Scientist: The target is a GNAT family N-acetyltransferase from an unclassified Rhizobium, with this sequence: MWSRLGDLRRANAADIEEIMDIERQPDYDRLVGRWTRIEHERNLARPGYVYLVHDDAEGRPVAFFALSGLGNHDGDAMMNRMILRHPGRGLGSRLLPRVMRLVFEGFGARKFWLRVAPYNERAIRLYRHCGFQDEKLLPKAGRRPDGEQIDLLLMSIDWEAWDEQENAATS

The starting minibinder is: MTEEEKRERLRKINLKLFLAFYEGKSEEEIEKILKEFFALAEEVGDKFYLKKGKKYEKKKKKIFQ

Co-folded model of the target and the binder:
């Protein structure tokens, strides 16, 4: 039943090819894995897994979010991917707070997690600006497209911290 | 209704309530969903959802006053 949240919409199988194009941009060669079509299809079929996209004026996806653990009994949600066709132009700063509101208010999450390459300074600055805090370094938890294992920084924000920063922003 | 079924319904009602606010549904529609939300949150005894319900009541009051 639920299909959109303002200018974010749920993706479907027809979007997978454009999502894969964004993942395979040279800018992401060192930052994010490259899921296959089958992996994207499996994710779309999983309960509690949600793909959100933002389209440009021509109707093509230019931002993609992969979220898992939505509505689970533990209240732990994960952002598994955030990719932008044109990174560094403020779109992530505009969209991520809306995704966080969906996760915390819409799905009742108690904590929202992500993992990020420690050298992805732009993404980490964005996440810190949105209230995520460093939790710990996960040794050899990631793999680049070239097969190299890398450490990942685990970051999170809990519901109370999110709620407090939202209340401060609206008063 | 099993305890897990009650929790699943509560999660669905919470999402419905969130979307009703986001989509700008009428005060009457929001109040109807909110009553169902509180009834189920009380039945489950979940303090987290009861606290969320109080915040939704404040939000409704702010929007419609």
């Amino acid at each position: 039943m639920w299909s959109r949240l303002g200018d974010l919409r749920r993706a479907n199988a027809a979007d997978i090819e454009e999502i894969m194009d964004i993942e395979r941009q040279p800018d992401y060669d060192r930052l994010v894995g490259r899921w296959t079509r089958i992996e994207h299809e499996r994710n779309l079929a999983r309960p509690g897994y949600v793909y959100l996209v933002h389209d440009d004026a021509e109707g093509r996806p230019v931002a993609f979010f992969a979220l898992s653990g939505l509505g689970n009994h533990d209240g732990d949600a994960m952002m598994n991917r955030m990719i932008l066709r044109h990174p560094g132009r403020g779109l992530g700063s505009r969209l991520l707070p809306r995704v966080m509101r969906l996760v915390f208010e819409g799905f009742g999450a108690r904590k929202f997690w992500l993992r990020v390459a420690p050298y992805n300074e732009r993404a980490i600055r964005l996440y810190r600006h949105c209230g995520f805090q460093d939790e710990k370094l996960l040794p050899k938890a990631g793999r680049r497209p070239d097969g190299e294992q890398i450490d990942l920084l685990l970051m999170s924000i809990d519901w109370e911290a999110w709620d407090e920063q939202e209340n401060a922003a609206t008063s | 209704m099993t305890e897990e079924e009650k929790r699943e319904r509560l999660r669905k009602i919470n999402l419905k309530l969130f979307l009703a606010f986001y989509e700008g549904k009428s005060e009457e529609e929001i109040e109807k969903i909110l009553k169902e939300f509180f009834a189920l949150a009380e039945e489950v005894g979940d303090k987290f959802y009861l606290k969320k319900g109080k915040k939704y009541e404040k939000k409704k009051k702010k929007i419609f006053q």

Colleague: Every structure and binding outcome discussed here comes from computation rather than measurement.

Scientist: Do the binder changes F18L, K52V and K55A together weaken or strengthen its grip on the target?

Colleague: They are predicted to weaken it. In helix 1, L18 reaches the same target residues as F18, with a smaller side chain. In helix 3, V52 trades a hydrogen bond to the backbone of target F104 for contact with target W159, and A55 loses the salt bridge to target D163. Any of these could contribute. The starting design remains the current lead.

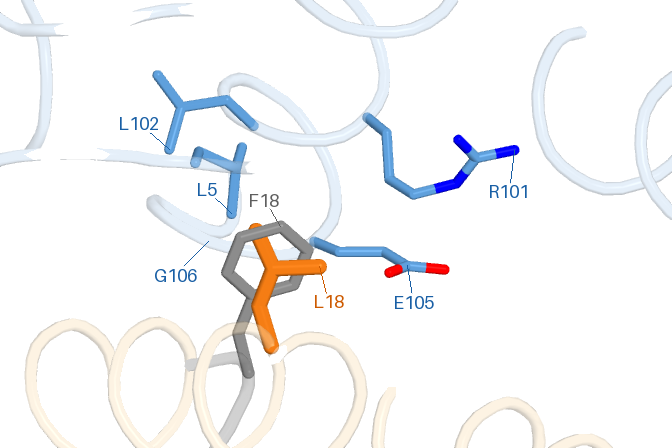
Binder change F18L beside target L5, R101, L102, E105 and G106, with the old side chain in gray, the new one in orange and target residues in blue. Throughout, dashed lines are the polar contacts of just the one model drawn; a bond that most other predictions lack is treated as absent in the text.

Scientist: Predict the effect of F18V, Y22T and F48I on complex formation.

Colleague: It is predicted to be strongly disfavoured. The binder gives up aromatic rings at F18 and Y22, which rest against target L5, and at F48, which lies against target G108, R110 and W159. Smaller side chains may cover these surfaces poorly, but no reliable bound arrangement emerges to show that.

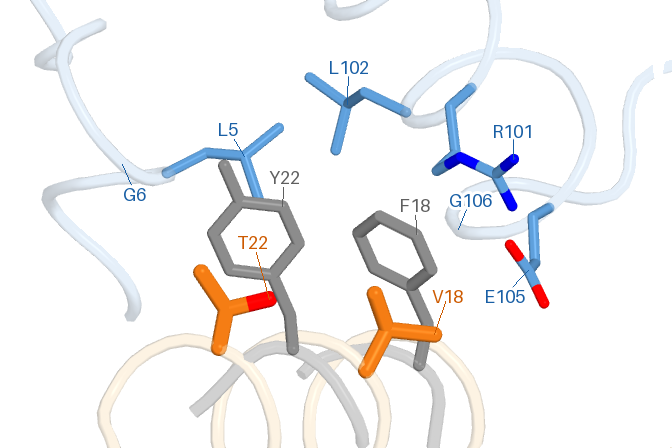
Binder changes F18V and Y22T near target L5, G6, L102 and E105.

Scientist: How does binding shift, if at all, with the K62L variant?

Colleague: Predicted binding hardly shifts. Neither lysine nor leucine at this helix 3 position keeps a lasting contact with the target, so there seems little to gain or lose. The binder keeps K62.

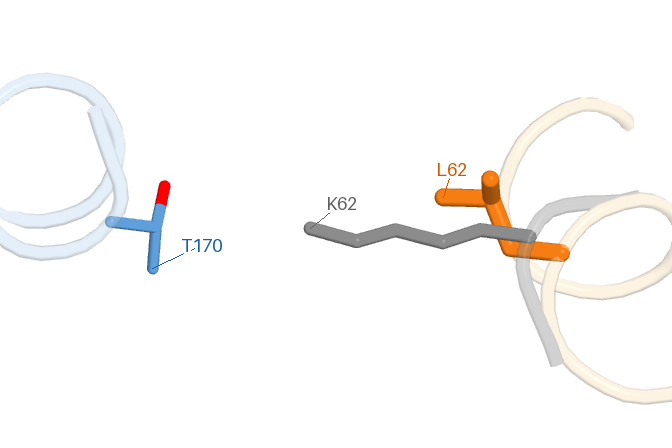
Binder change K62L, shown with target T170.

Scientist: Any binding benefit from L15F?

Colleague: Yes, a predicted benefit. In helix 1, L15 touches target G106 and F107. Phenylalanine keeps those contacts and also reaches target W2 and L102, so the larger ring probably fills this hydrophobic patch more completely. This variant becomes the current lead.

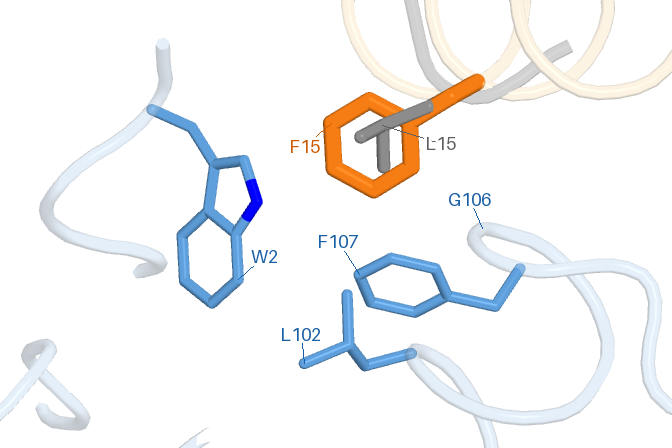
Binder change L15F among target W2, L102, G106 and F107.

Scientist: Does K55R loosen or tighten the grip?

Colleague: Neither, the modelled grip is essentially unchanged. Like lysine, arginine lies against target W159 and forms a salt bridge with target D163. In this setting, either long, positive side chain appears to do the job, and the current lead keeps K55.

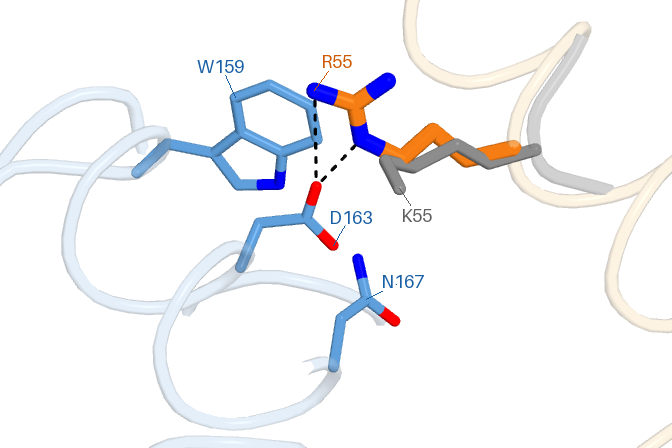
Binder change K55R near target W159, D163 and N167.

Scientist: What do F18Y, Y22S and F48L do to complex formation?

Colleague: They are predicted to disfavour it strongly. Binder Y18 keeps the neighbours of F18 but brings a hydroxyl to a largely nonpolar patch. Binder S22 loses the tyrosine's contact with target L5 and its hydrogen bond to the backbone of target G6, while binder L48 no longer reaches target G108. The cost cannot be assigned to one change, and none is kept.

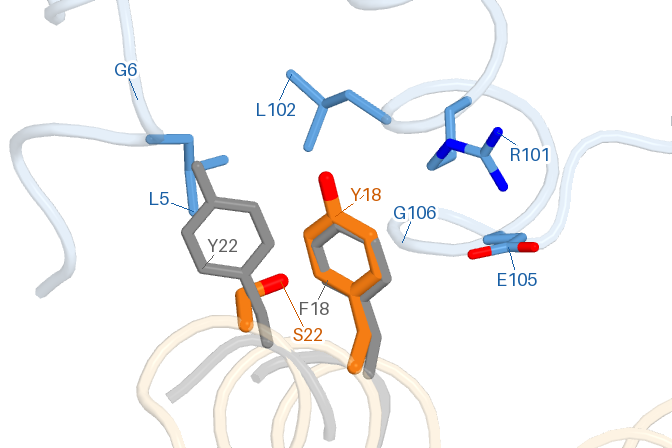
Binder changes F18Y and Y22S beside target L5, G6, L102 and G106.

Scientist: Which way, if any, does binding move with Y49K?

Colleague: Sharply downward in the prediction. In helix 3, Y49 only grazes target G108, F107 and R110, yet the lysine variant cannot be placed on the target with confidence. Such light contacts don't explain so large a loss. The tyrosine may support the binder's own fold, or a positive charge may be unwelcome near target R110.

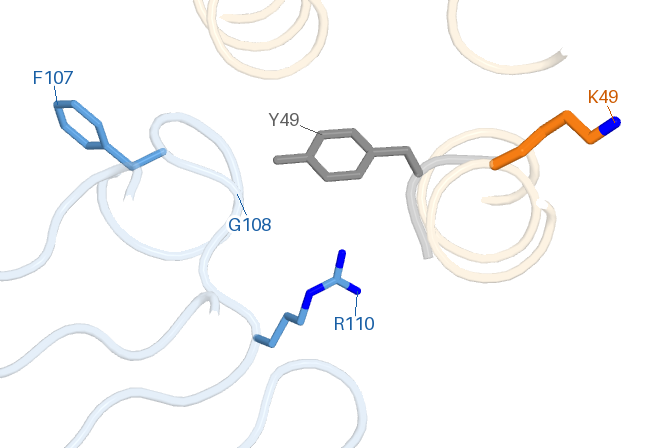
Binder change Y49K, laid onto the earlier design's pose, with target F107, G108 and R110.

Scientist: Any gain from F18V on its own?

Colleague: None, it is a large predicted liability. Binder F18 sits against target L5, L102, E105 and G106. With valine, the binder docks differently, and V18 meets target G106 and F107. A short, branched side chain probably cannot span the surface that holds the original arrangement in place.

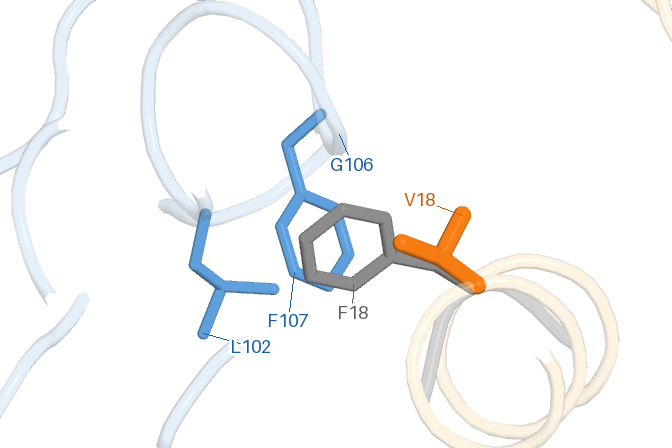
Binder change F18V, with the old binder laid onto the new pose, beside target L102, G106 and F107.

Scientist: Is the grip weaker or stronger with F18N?

Colleague: It is predicted to be far weaker, and no dependable docking emerges. Asparagine is small and polar, which likely makes it a poor substitute for a ring lying against target L5 and L102. The current lead keeps F18.

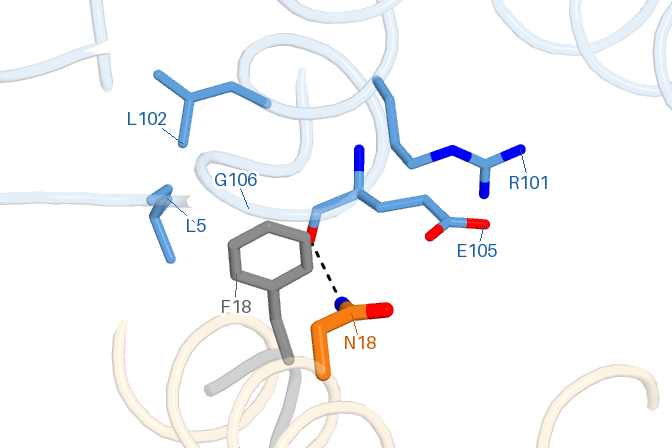
Binder change F18N near target L5, R101, L102, E105 and G106.

Scientist: Predict how E4H, F15Q and D46Q affect complex formation.

Colleague: It is expected to be strongly disfavoured. In the current lead, E4 in helix 1 hydrogen bonds to target H73, F15 covers the patch around target F107, and loop residue D46 forms a salt bridge with target R110. The variant has no convincing bound position. Losing the ring or the charge pair could matter, but the effects are not separable here.

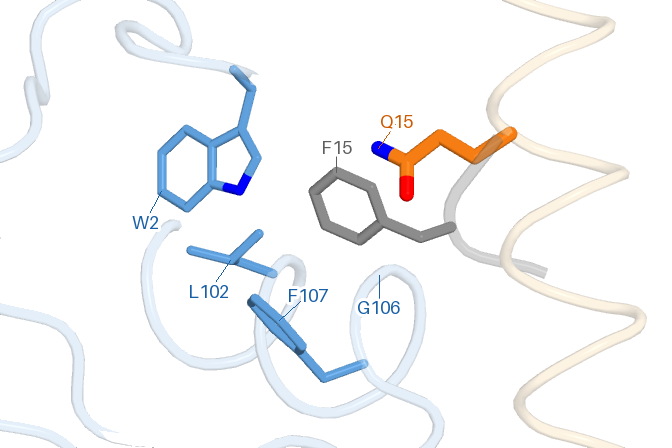
Binder change F15Q, laid onto the earlier design's pose, with target W2, L102, G106 and F107.

Scientist: Does binding shift with K52L?

Colleague: It shifts upward in the prediction. Binder K52 hydrogen bonds to the backbone of target F104 and leans on target W159. Leucine gives up the bond and stays against the tryptophan. Its nonpolar bulk may suit that ring while avoiding the cost of partly burying a charge. The shorter valine appeared only alongside other changes, so it offers no clean comparison. K52L joins L15F in the current lead.

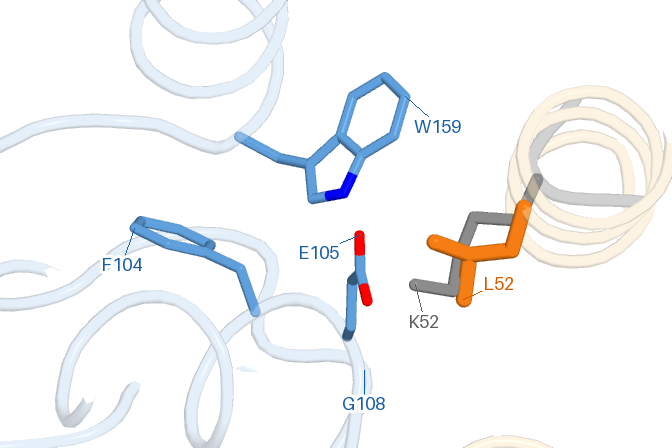
Binder change K52L beside target F104, E105, G108 and W159.

Scientist: Any benefit from R11N, F18E and F48L together?

Colleague: None, they are a severe predicted liability. They replace binder R11, which hydrogen bonds to the backbone of target G71, along with the rings at 18 and 48, and where the variant would sit is uncertain. Glutamate at 18 would put a negative charge near the target's leucines and its E105, a plausible penalty, though the other changes may add to it.

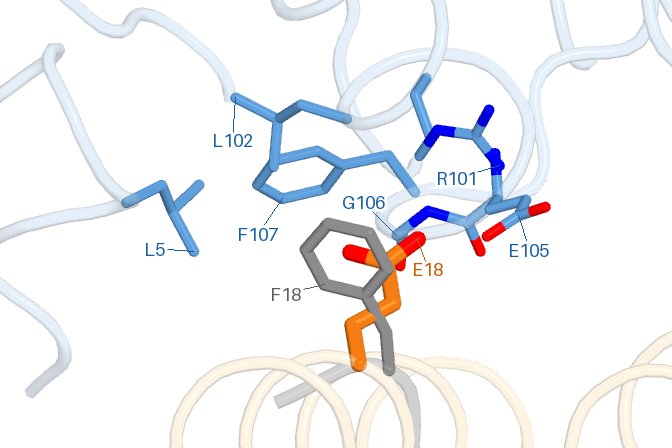
Binder change F18E, laid onto the earlier design's pose, with target L5, R101, L102 and E105.

Scientist: Do R11K, Y22E and K55R weaken or strengthen the grip?

Colleague: They are predicted to strengthen it. Binder K11 retains the hydrogen bond to the backbone of target G71. Binder E22 still touches target L5, although it loses the tyrosine's backbone hydrogen bonds and sits near the like charge of target E105. Where binder K55 paired with target D163, R55 also forms salt bridges with target E105 and E166.

Arginine's broad charged group may suit that acidic cluster, but K55R alone made little difference before L52 was present, so the credit belongs to the set. All three changes enter the current lead.

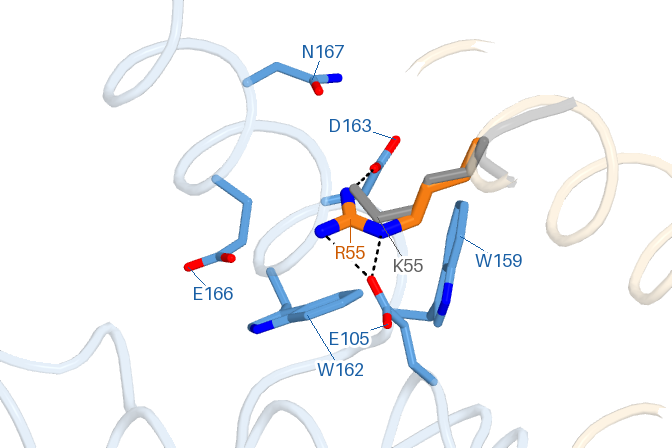
Binder change K55R among target E105, W162, D163 and E166.

Scientist: What is the outlook for complex formation with F15Y, E22Y and L52T?

Colleague: It is predicted to be strongly disfavoured. Binder Y15 gains a hydrogen bond to target W2 but loses contact with target L102. Binder T52 stays on target W159 but no longer meets target E105, and binder R55 loses its salt bridge to target E166. Binder Y22 regains a bond to the backbone of target G6. The added hydrogen bonds apparently fail to offset the losses.

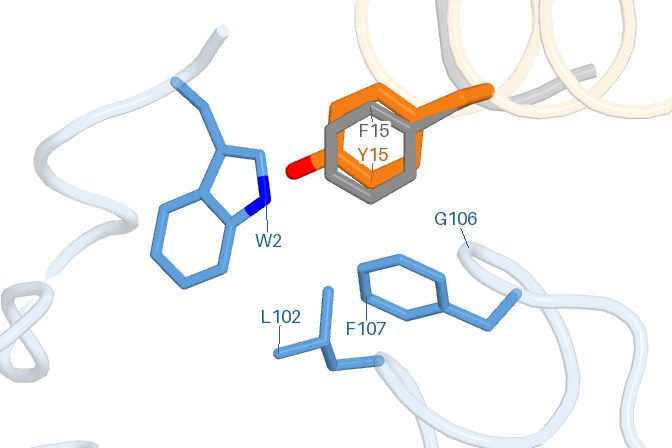
Binder change F15Y beside target W2, L102, G106 and F107.

Scientist: How does binding respond to R7K, F15Y and R55K?

Colleague: Computed binding shifts downward. Binder position 7, in helix 1, has no persistent target contact with either side chain. Binder Y15 again exchanges contact with target L102 for a hydrogen bond to target W2, and K55 keeps its salt bridge to target D163 but loses those to E105 and E166. Either difference could account for the decline, and the current lead stands.

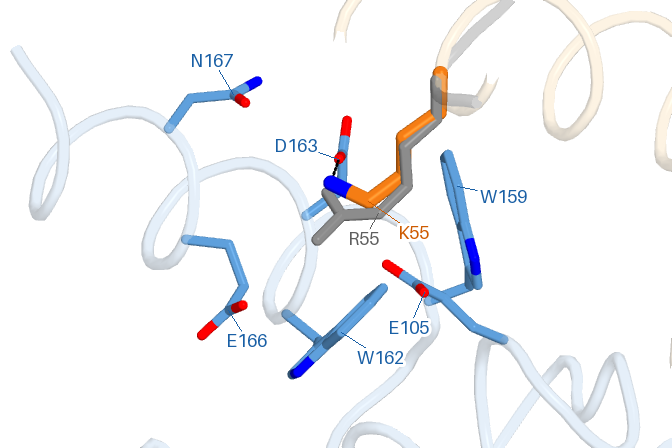
Binder change R55K near target E105, W162, D163 and E166.

Scientist: Any advantage in L19I, E22K and F48Y?

Colleague: None, the set is a predicted liability. In helix 1, position 19 switches its contact from target W2 to target L5. Binder K22 removes the like-charge pairing with target E105, while binder Y48 keeps target R110 and W159 but loses G108. Altered packing may outweigh any relief of repulsion.

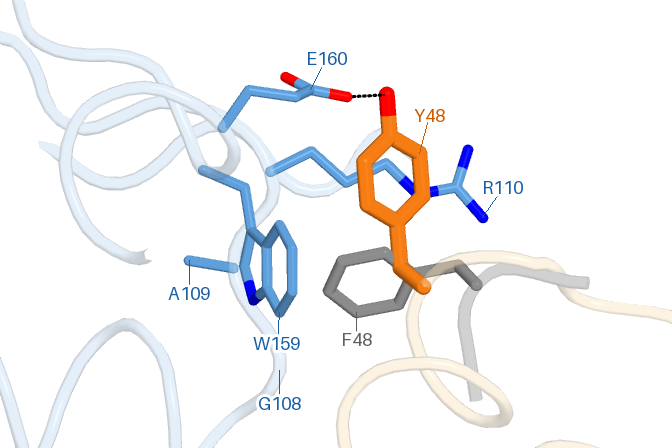
Binder change F48Y beside target G108, R110 and W159.

Scientist: Does F18K make the grip weaker or stronger?

Colleague: Far weaker, by prediction, with no trustworthy bound arrangement. Lysine could in principle pair with target E105, but a flexible, charged chain probably cannot replace the flat ring against target L5, L102 and G106. The change is not kept.

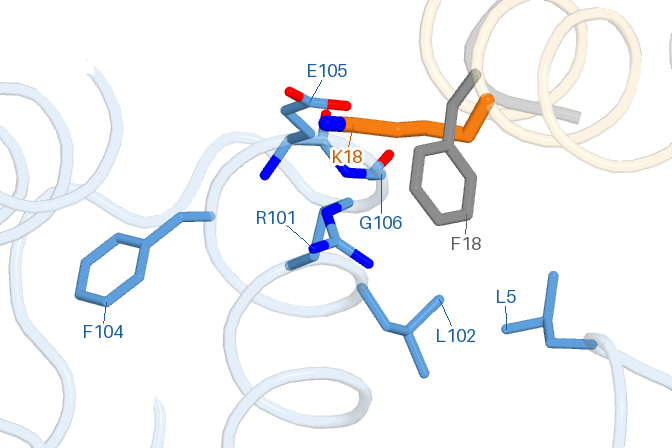
Binder change F18K, laid onto the earlier design's pose, with target L5, R101, L102, E105 and G106.

Scientist: Which design comes out best overall?

Colleague: The one carrying R11K, L15F, Y22E, K52L and K55R. Its predicted binding is far better than the starting design's, and its interface is modelled with confidence. Its sequence is: MTEEEKRERLKKINFKLFLAFEEGKSEEEIEKILKEFFALAEEVGDKFYLKLGKRYEKKKKKIFQ

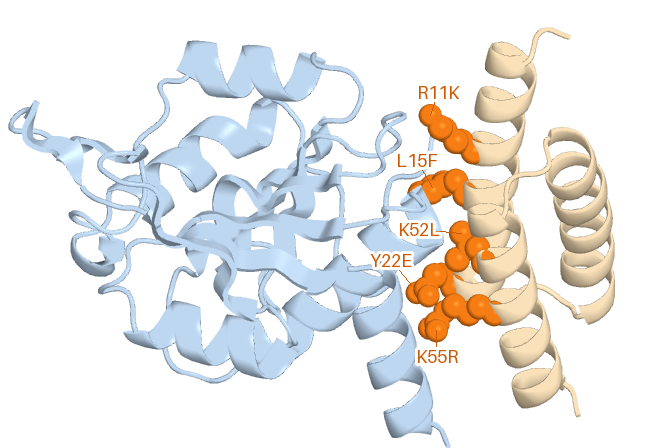
The whole final complex, with the target in pale blue, the binder in pale orange and side chains that differ from the start as orange spheres.

Scientist: What does this target want from a binder?

Colleague: On helix 1, the predictions favour phenylalanine at 15 and 18, covering the patch formed by target W2, L5, L102, G106 and F107. Nearby, binder K11 and N14 supply hydrogen bonds to the target backbone. On helix 3, they favour leucine at 52 against target W159, and keeping Y49 despite its light contact.

The best design also has R55 facing target E105, D163 and E166, F48 against target R110 and W159, and D46 paired with target R110, though the support for these comes from combined changes. Binder position 62 tolerates leucine, and 22 can hold glutamate.

The predictions argue most clearly against small, polar or charged side chains at binder position 18 and lysine at 49. Every variant that puts tyrosine at 15, 18 or 48 also fares worse, always alongside other changes, so plain nonpolar rings look the safer choice there.